Side-chain swaps in an antibody Fv modelled against a Prevotella zinc finger protein

The target was a CHC2 zinc finger domain-containing protein from Prevotella, possibly a single domain of it: MNRETIQQLRQLPVEGVAERLGLRVTRHKSLCPFHDDHHASLTFNVRRNTYRCFACDAHGGTIDLVMRHFAQGLSRRLPLAG

The starting Fv, with heavy and light chains each numbered sequentially, was: VH: EVQLVESGGGLVKPGGSLRLSCAASGFTISDNSMNWVRQAPGKGLEWVGRILGKLFGFPTDYAAPVKGRFTISRDDSKNTLYLQMNSLKSEDTAVYYCTTGPPGFSYGTGMAYWGQGTLVTVSS VL: QSVLTQPPSVSGAPGQRVTISCTGSSSNIGGGNVVYWYQQLPGTAPKLIIYGNTNRPSGVPDRFSASKSGPSASLAITGLQAEDEADYYCQSFDRSGGYSQVFGTGTKVTVL

Folding the sequences together gives this model.
Amino acid sequence: MNRETIQQLRQLPVEGVAERLGLRVTRHKSLCPFHDDHHASLTFNVRRNTYRCFACDAHGGTIDLVMRHFAQGLSRRLPLAG
Amino acid sequence: EVQLVESGGGLVKPGGSLRLSCAASGFTISDNSMNWVRQAPGKGLEWVGRILGKLFGFPTDYAAPVKGRFTISRDDSKNTLYLQMNSLKSEDTAVYYCTTGPPGFSYGTGMAYWGQGTLVTVSS
Amino acid sequence: QSVLTQPPSVSGAPGQRVTISCTGSSSNIGGGNVVYWYQQLPGTAPKLIIYGNTNRPSGVPDRFSASKSGPSASLAITGLQAEDEADYYCQSFDRSGGYSQVFGTGTKVTVL
């Protein structure tokens, strides 16, 4: 992603980014895409423009949401030091 | 390479205070969630507390046995996490670890990186 | 304070399969919260071996696998080897009193 796209993405509302990625957001919550979620565990904070899952502890902003969503299909393995 | 190095452990009497340090390298602590986990000698792992990163305004959460006595803080200029422990009790005797997940993407991926720990002994 | 219950020990001969249970409650695993597993070799810091209920970090052999059903999770070690002799801990998140993390009681695996 180039610098201009990153700056534009940072300024977008995180709930709108989530919906563009295919998440159904209701009352500042959605199913979490980062684990096999059945309980709308992904919560959005509009004021801070962040997300947080209280079931798997995934968290971040708009950039993290996009990057992690795309990384799900590419990497099932966690990068480790060494 | 991510590395975490704890220091500041030692012997302290009940009611005393101690500050632990966790020097981090290979990533910026203000961008990551950081945890403290302890293990009493011969016992299991116990989560102590956590601080979230700068995006979240650095909120903290603590385990019930330490709430009000322990405080997590950081010094970003030194890339160092701290655990201030006050009103220490014998049941606080443990090896204390600092931990984090992989840097870069905020993850619910668990505690992928651990220091080697520092021993705190609370005894008369 | 919530705790995840594990058997104190399990054992097996080299090449066998062992399983380790991890049982929680509706405030943690039973409520859909994700399970992690850690291996702790004697005298060392714990090492993450399972995250996100079933995923192995890079470098963890595929003879380690995990599953989750209802309030319980299970770690399986197949092809048991001497280097698998360690303590194993499950971990999840607990919702009963605000945010907290909870570890299992720990299981010692002995290779006969």
């Amino acid at each position: 992603m180039n610098r201009e796209t990153i700056q534009q993405l940072r300024q977008l509302p995180v709930e709108g980014v989530a919906e563009r990625l295919g998440l159904r957001v209701t009352r500042h919550k959605s199913l979490c895409p980062f684990h096999d979620d059945h309980h709308a565990s992904l919560t959005f904070n509009v004021r801070r423009n962040t997300y947080r899952c209280f079931a798997c502890d995934a968290h971040g902003g708009t950039i993290d949401l996009v990057m992690r969503h795309f990384a799900q299909g590419l990497s099932r393995r966690l990068p480790l030091a060494g | 390479e991510v590395q975490l190095v704890e220091s500041g452990g030692g012997l302290v009497k009940p009611g005393g205070s101690l500050r632990l340090s966790c020097a981090a390298s290979g990533f910026t602590i203000s961008d990551n969630s950081m945890n403290w986990v302890r293990q009493a000698p011969g016992k299991g792992l116990e989560w102590v507390g956590r601080i979230l990163g700068k995006l979240f305004g650095f909120p903290t959460d603590y385990a019930a046995p330490v709430k009000g006595r322990f405080t997590i803080s950081r010094d970003d200029s030194k890339n160092t996490l701290y655990l201030q422990m006050n009103s220490l009790k014998s049941e606080d005797t443990a090896v204390y670890y600092c931990t984090t997940g992989p840097p870069g993407f905020s993850y619910g991926t668990g505690m992928a990186y651990w220091g080697q720990g520092t021993l705190v002994t609370v005894s008369s | 304070q919530s705790v995840l219950t594990q058997p104190p020990s399990v054992s097996g001969a080299p090449g066998q399969r062992v399983t380790i249970s991890c049982t929680g409650s509706s405030s943690n695993i039973g409520g859909g919260n994700v399970v992690y597993w850690y291996q702790q070799l004697p005298g060392t810091a714990p090492k993450l071996i399972i995250y996100g209920n079933t995923n192995r970090p890079s470098g963890v052999p595929d003879r380690f696998s995990a599953s989750k059903s209802g309030p319980s999770a299970s770690l399986a070690i197949t092809g048991l080897q001497a280097e698998d002799e360690a303590d194993y801990y499950c971990q999840s998140f607990d919702r009963s009193g605000g945010y907290s993390q909870v570890f299992g009681t720990g299981t010692k695996v002995t290779v006969l």

All structures and binding effects described here, however plausible, were computed rather than measured.

The first trial combined heavy Leu52Pro + Phe105Tyr. Leu52, in CDR-H2, had rested against target Arg52 and His59, while Phe105, in CDR-H3, only brushed target Arg68. With both swaps in place, the binder was predicted to underperform the parent sequence. No reliable pose emerged. Proline may have cost CDR-H2 a contact and constrained its backbone, but the two swaps could not be judged separately.

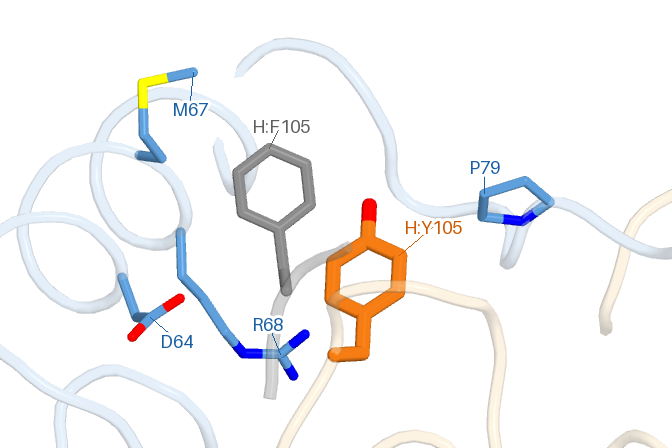
Heavy Phe105Tyr, laid onto the parent pose near target Asp64, Met67, Arg68 and Pro79, with the old side chain gray, the new one orange and target residues blue. The close-ups each come from a single predicted structure, whose polar contacts are dashed; the description keeps to bonds found in a majority of the models.

The second trial made heavy Tyr113Ile + light Val34Ile. Tyr113 had packed against target Leu80. Val34, in CDR-L1, lay against target His35, Ala55 and Cys56 and shared a backbone hydrogen bond with Ala55. There was reason to expect weaker binding, and the parent was kept. The complex could not be modelled confidently, though an extra carbon might plausibly crowd a site where two backbones meet.

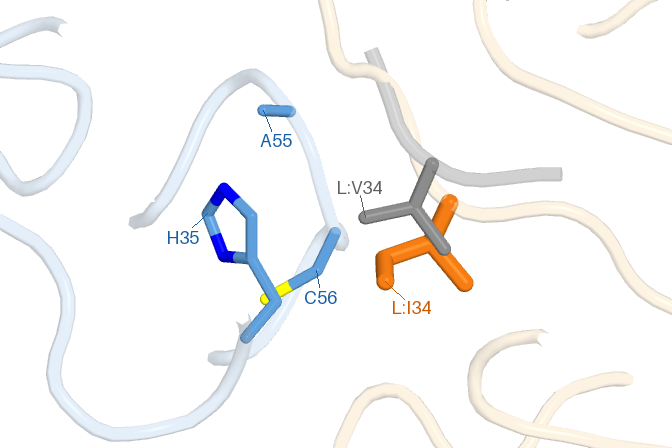
Light Val34Ile beside target His35, Ala55 and Cys56.

Heavy Ser106Tyr + light Tyr99Phe altered two hydrogen-bonding residues: Ser106 had bonded to the backbone of target His59, and Tyr99, in CDR-L3, to target Asp57. The pair was expected to lower affinity and was dropped. Phenylalanine lacks the hydroxyl of tyrosine, and tyrosine is far bulkier than serine, but without a dependable pose neither change could be blamed.

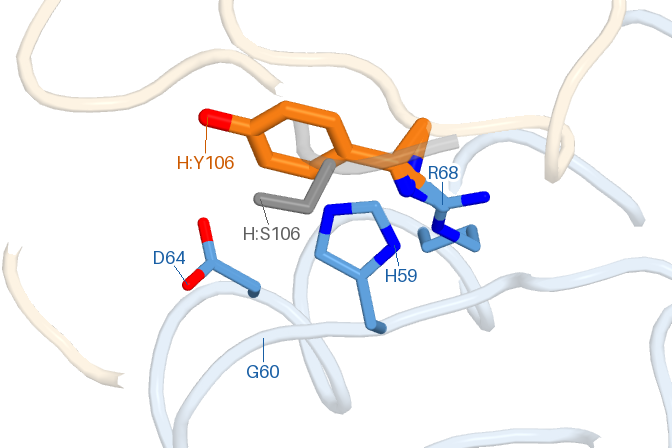
Heavy Ser106Tyr near target His59, Gly60, Asp64 and Arg68.

Heavy Phe105Tyr + light Tyr99Arg revisited the ring that grazed target Arg68 and the residue bonded to target Asp57. In the calculations, the combination appeared to compromise binding. Its placement was uncertain. Although arginine can pair with aspartate, nothing showed that such a salt bridge had formed.

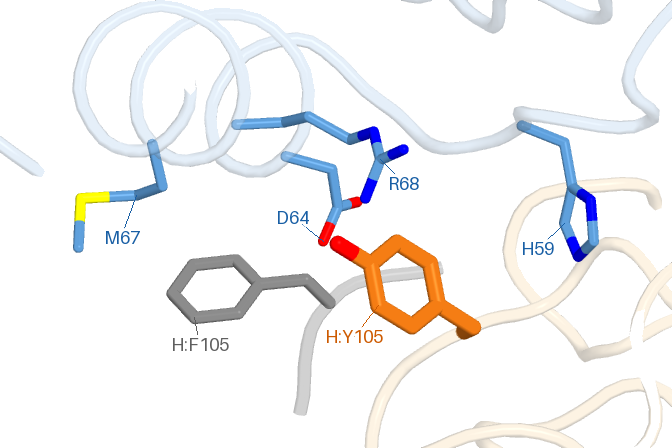
Heavy Phe105Tyr, laid onto the parent pose near target His59, Asp64, Met67 and Arg68.

Heavy Ser106Ala + Gly108Ser stayed within CDR-H3, where Ser106 bonded to the target His59 backbone and Gly108 skimmed target Cys56, Asp57 and Ala58. This variant was predicted to fall short of the parent sequence. Again there was no trustworthy pose. Giving the glycine a side chain may have crowded the target or restricted the loop, although its effect was not isolated.

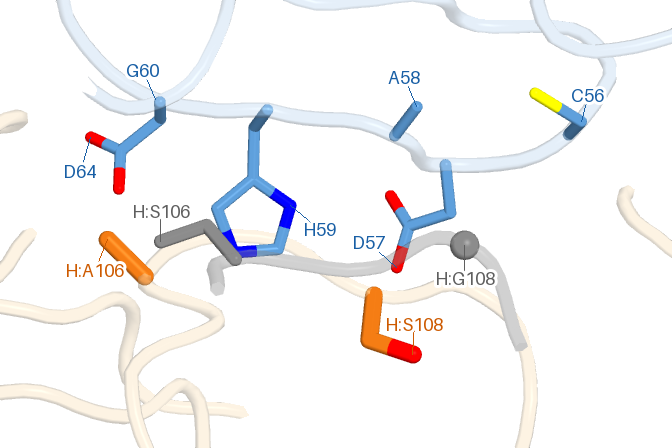
Heavy Ser106Ala + Gly108Ser, laid onto the parent pose beside target residues Cys56 to Gly60 and Asp64.

The sixth trial joined heavy Phe105Val + light Phe93Arg. Phe105 had little contact beyond a touch on target Arg68, whereas Phe93, in CDR-L3, covered target Ala55, Cys56 and Asp57. The models pointed to weaker binding, so the starting sequence remained the parent. No convincing complex was obtained. A flexible, charged chain was probably a poor substitute for a ring on this partly nonpolar patch.

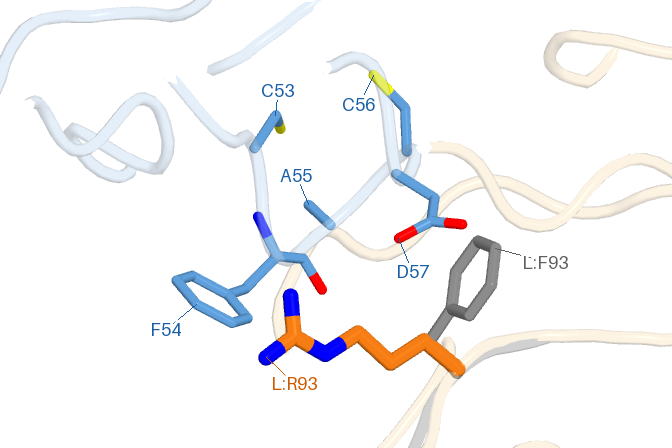
Light Phe93Arg, laid onto the parent pose beside target Cys53, Phe54, Ala55, Cys56 and Asp57.

Heavy Phe56Asn + light Tyr99Trp came next. Phe56, in CDR-H2, had packed against target Thr50, His59 and Gly60, and Tyr99 held its hydrogen bond to target Asp57. These swaps were expected to raise affinity greatly, and both entered the parent sequence. Asn56 made only glancing contacts, but Trp99 lay against target Arg52, Phe54 and Asp57 and hydrogen-bonded to the Phe54 backbone. The indole, offering both a broad face and an NH donor, was the likelier source of the gain, though it was not tested alone.

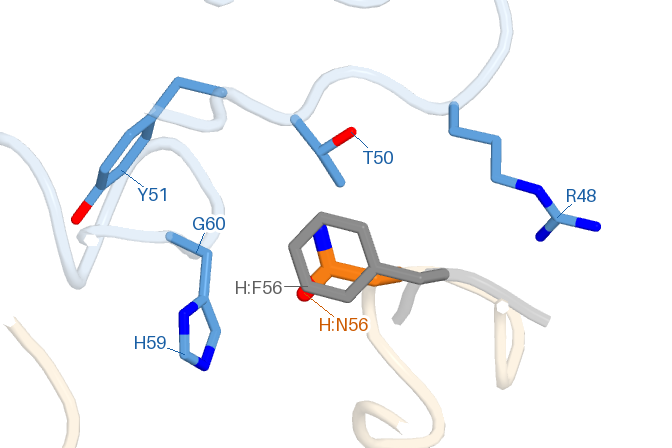
Heavy Phe56Asn near target Arg48, Thr50, Tyr51, His59 and Gly60.

Light Pro57Tyr + Trp99Val replaced the CDR-L2 proline resting on target Leu80 and the tryptophan spanning target Arg52, Phe54 and Asp57. The variant was predicted to underperform the parent by a wide margin. Tyr57 merely grazed target Ala81, Val99 retained only Phe54, and the pose shifted, trading other contacts as it moved. Valine, small and without a side-chain donor, presumably could not replace the indole.

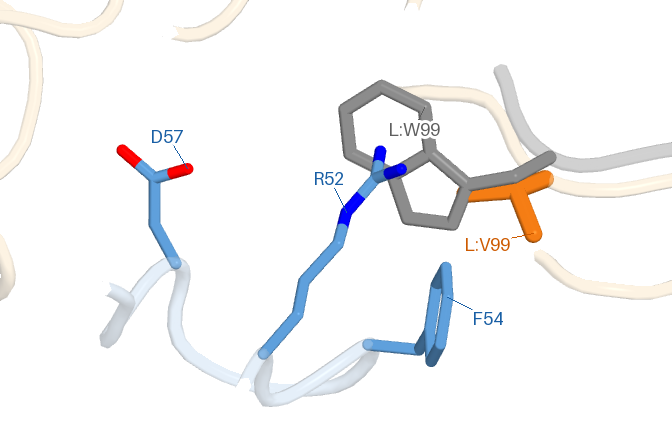
Light Trp99Val beside target Arg52, Phe54 and Asp57.

Heavy Ser106Asn was tried alone. In the current parent, the serine only brushed target Asp57, His59 and Arg68. There was reason to expect binding neither stronger nor weaker, and the swap was not retained. Asn106 packed against His59 and made a backbone hydrogen bond to Arg68, while heavy Leu55 lost target Gly60. Gains and losses may simply have cancelled.

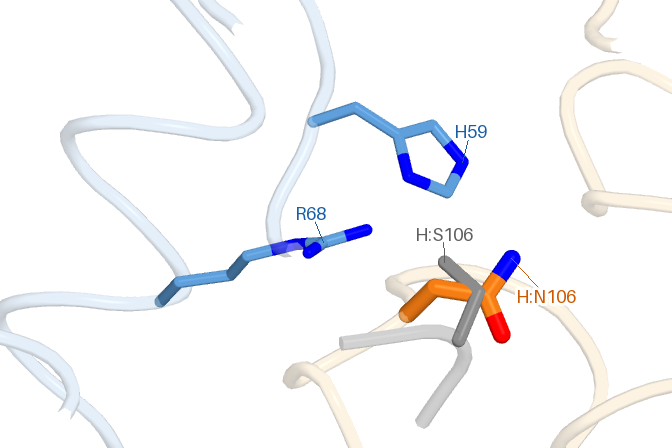
Heavy Ser106Asn beside target His59 and Arg68.

Heavy Pro102Ile + Ala112Thr changed two CDR-H3 residues, the first now without a steady contact and the second just reaching target Leu80. The pair was expected to leave affinity intact, and the parent stood. Ile102 settled against target Pro79, and Thr112 skimmed Pro79 and Ala81. Added contact with this end of the target chain seemed to be worth little.

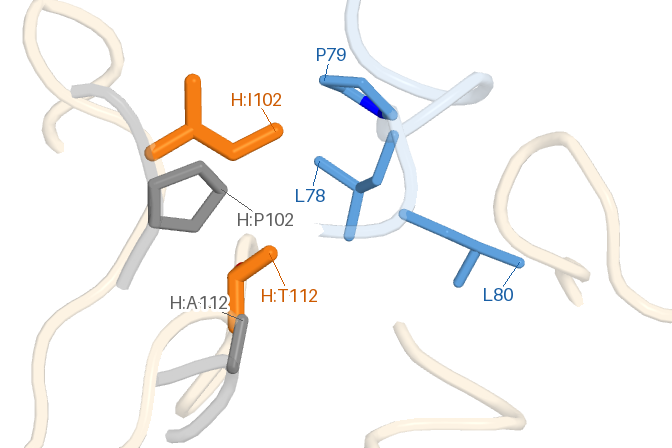
Heavy Pro102Ile + Ala112Thr near target Leu78, Pro79 and Leu80.

In light Asn33Ser + Phe93Ile, both original residues had packed against target Ala55, with Phe93 also covering Cys56 and Asp57. Modelled binding appeared to suffer, and the pair was set aside. Ser33 barely reached Ala55, Ile93 lost Asp57, and light Arg95 left target Phe54. Isoleucine preserved hydrophobicity but perhaps lacked the reach of the flat ring.

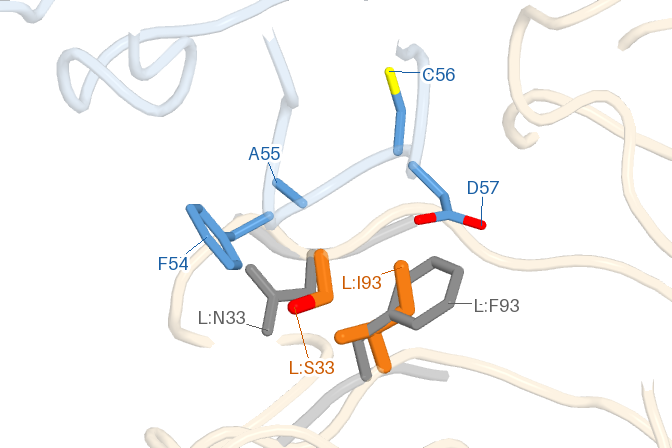
Light Asn33Ser + Phe93Ile beside target Phe54, Ala55, Cys56 and Asp57.

Heavy Asn56Arg + light Gly32Pro involved two lightly engaged residues. Asn56 skirted target Arg48, Thr50, Tyr51, His59 and Gly60, and Gly32, in CDR-L1, skirted target His35, His39 and Ala55. With these swaps, the binder was predicted to fall far behind the parent sequence. No pose could be trusted. Repulsion from target Arg48 and distortion of CDR-L1 by proline were both possible causes.

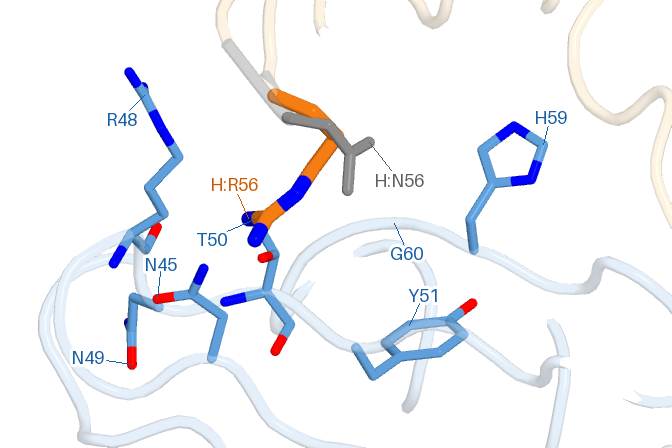
Heavy Asn56Arg, laid onto the parent pose near target Arg48, Thr50, Tyr51, His59 and Gly60.

Heavy Leu52Ser shortened the CDR-H2 side chain that lay against target His59. The calculations suggested much weaker binding, and leucine was kept. Ser52 found no steady partner, and light Pro57 also lost target Leu80. Because this swap stood alone, it gave direct evidence for the importance of Leu52, probably as a nonpolar support for the histidine ring.

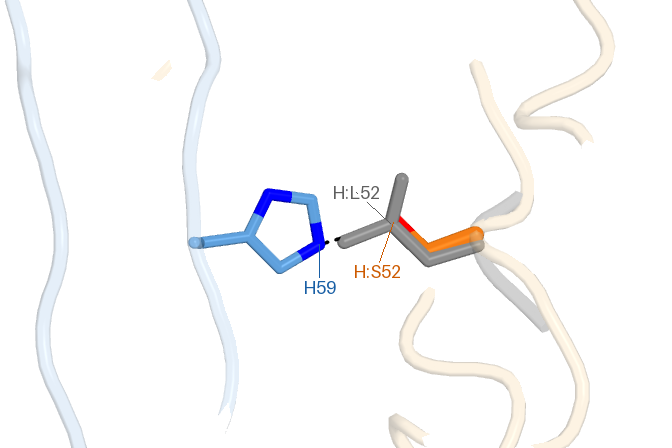
Heavy Leu52Ser near target His59, with the parent binder laid onto the variant's pose.

Heavy Ser106Leu + light Trp99Tyr exchanged the serine grazing target Asp57, His59 and Arg68 and the tryptophan that packed on Arg52, Phe54 and Asp57. The combination was expected to lower affinity and was not adopted. Leu106 reached target Ala71, and heavy Phe105 gained Met67. Tyr99 kept Arg52 and hydrogen-bonded to Asp57 but gave up both interactions with Phe54, which may have outweighed those gains.

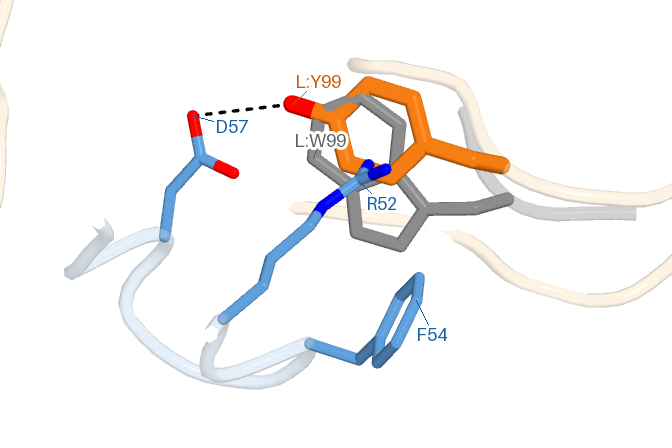
Light Trp99Tyr beside target Arg52, Phe54 and Asp57.

Heavy Tyr107Ser + light Trp99Tyr removed a CDR-H3 ring lying against target Ala58 and Arg68, together with the indole bonded to the target Phe54 backbone. Predicted binding appeared to be compromised, leaving the parent unchanged. Ser107 fitted against Ala58 and His59 and hydrogen-bonded to the His59 backbone and to Arg68. Tyr99, however, engaged only Asp57, so the loss of Phe54 was again a reasonable suspect.

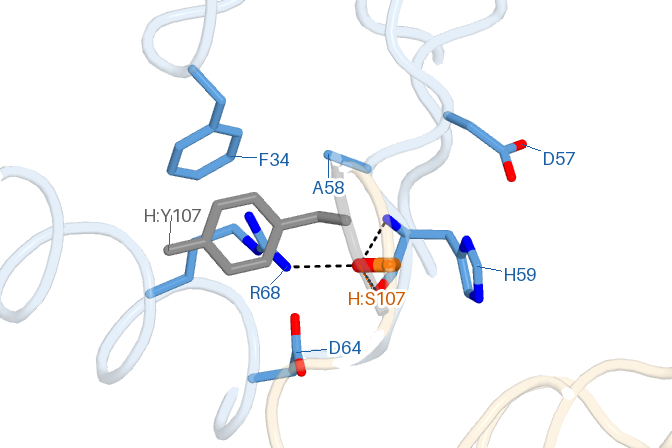
Heavy Tyr107Ser among target Phe34, Asp57, Ala58, His59, Asp64 and Arg68.

Heavy Tyr107Ser + light Asn33Ser paired the same CDR-H3 swap, at target Ala58 and Arg68, with a change to the asparagine resting on target Ala55. The binder was predicted to outperform the parent sequence and replaced it. Ser107 formed the same hydrogen bonds, while Ser33 made only faint contacts. Heavy Phe105 now packed against target Ile63, Asp64 and Met67, and light Tyr51 and Pro57 released target Leu78 and Leu80. The smaller residue at 107 may have let CDR-H3 settle against the target helix, though neither swap was isolated. Both had earlier appeared in unsuccessful pairs, which cast further suspicion on their partners there, light Trp99Tyr and Phe93Ile.

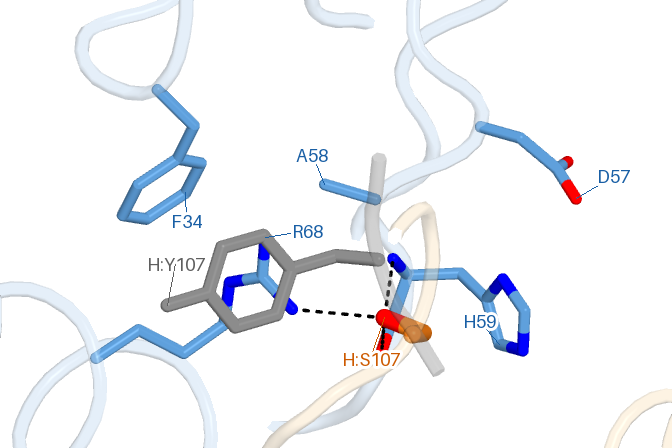
Heavy Tyr107Ser among target Phe34, Asp57, Ala58, His59 and Arg68.

Heavy Ser106Leu was then tried alone, at a position that now just touched target Arg68. The models gave reason to expect stronger binding, and the swap was carried forward. Leu106 itself still barely met Arg68, so its own contacts did not explain the result. Neighboring Phe105 gained packing and a backbone hydrogen bond with Arg68 while losing Ile63, and Ser107 lost Ala58. The benefit was perhaps indirect, through the shape of the loop.

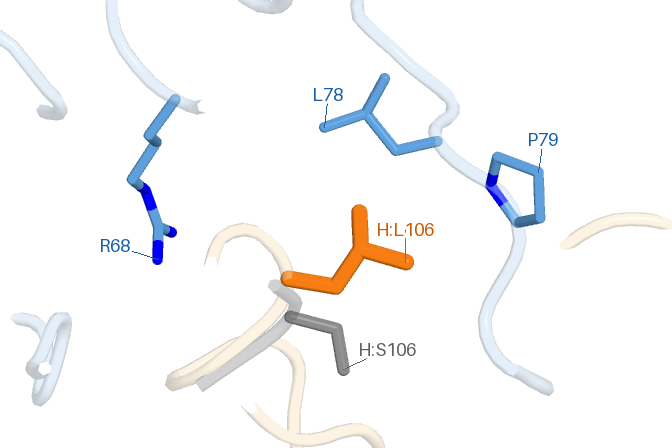
Heavy Ser106Leu near target Arg68, Leu78 and Pro79.

Light Trp99Tyr + Ser100Pro altered adjacent CDR-L3 residues. Trp99 packed against target Phe54 and Asp57 and bonded to the Phe54 backbone, whereas Ser100 had no steady contact. The pair was expected to lower affinity and was discarded. Tyr99 still met Phe54 but lost the hydrogen bond and Asp57, and Pro100 stayed unengaged. Light Arg95 moved from target Phe54 to His39. New CDR-L1 contacts with target His35 and Ala55 apparently did not compensate.

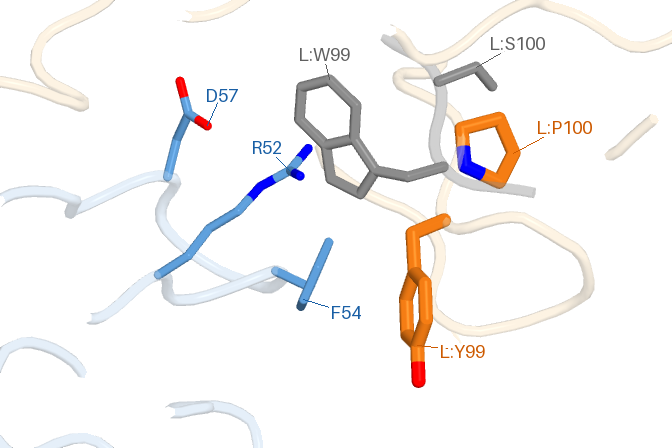
Light Trp99Tyr + Ser100Pro near target Arg52, Phe54 and Asp57.

The best design overall carried heavy Phe56Asn + Ser106Leu + Tyr107Ser and light Asn33Ser + Tyr99Trp. It was predicted to bind far better than the starting Fv, with moderate confidence in the modelled interface.

Its sequence was: VH: EVQLVESGGGLVKPGGSLRLSCAASGFTISDNSMNWVRQAPGKGLEWVGRILGKLNGFPTDYAAPVKGRFTISRDDSKNTLYLQMNSLKSEDTAVYYCTTGPPGFLSGTGMAYWGQGTLVTVSS VL: QSVLTQPPSVSGAPGQRVTISCTGSSSNIGGGSVVYWYQQLPGTAPKLIIYGNTNRPSGVPDRFSASKSGPSASLAITGLQAEDEADYYCQSFDRSGGWSQVFGTGTKVTVL

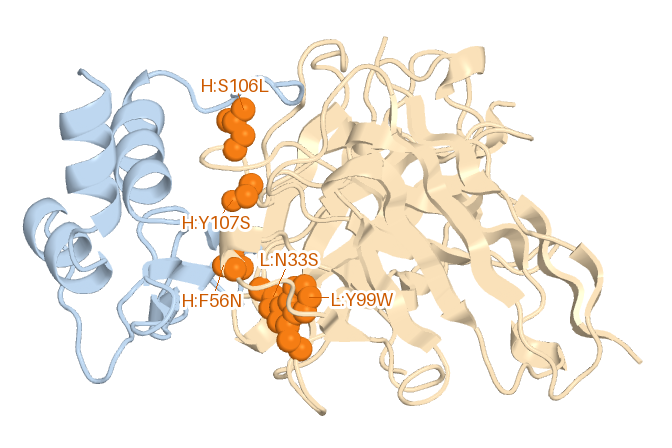
The whole final complex, with the target pale blue, the binder pale orange and side chains differing from the start as orange spheres.

The predictions favored a binder that gripped the target from Phe54 to His59 and reached the helix bearing Arg68. On the light chain, they favored tryptophan at 99, covering target Phe54 and Asp57 and bonding to the Phe54 backbone; every variant that removed it fared worse, although always alongside another swap. Phenylalanine at 93 and valine at 34 suited the patch around target Ala55 and Cys56. On the heavy chain, they favored leucine at 52 against target His59, a small hydrogen-bonding serine at 107 between His59 and Arg68, and phenylalanine at 105 along target Asp64, Met67 and Arg68, with leucine beside it at 106. Salt bridges from heavy Arg50 to target Asp57 and from heavy Asp61 to target Arg52 were present but untested. Added contact near target Pro79 brought no predicted gain. The changes to avoid were shrinking heavy Leu52 or replacing light Trp99 and, on the weaker evidence of paired swaps, removing the ring of light Phe93, putting arginine at heavy 56, or introducing proline at heavy 52 or light 32.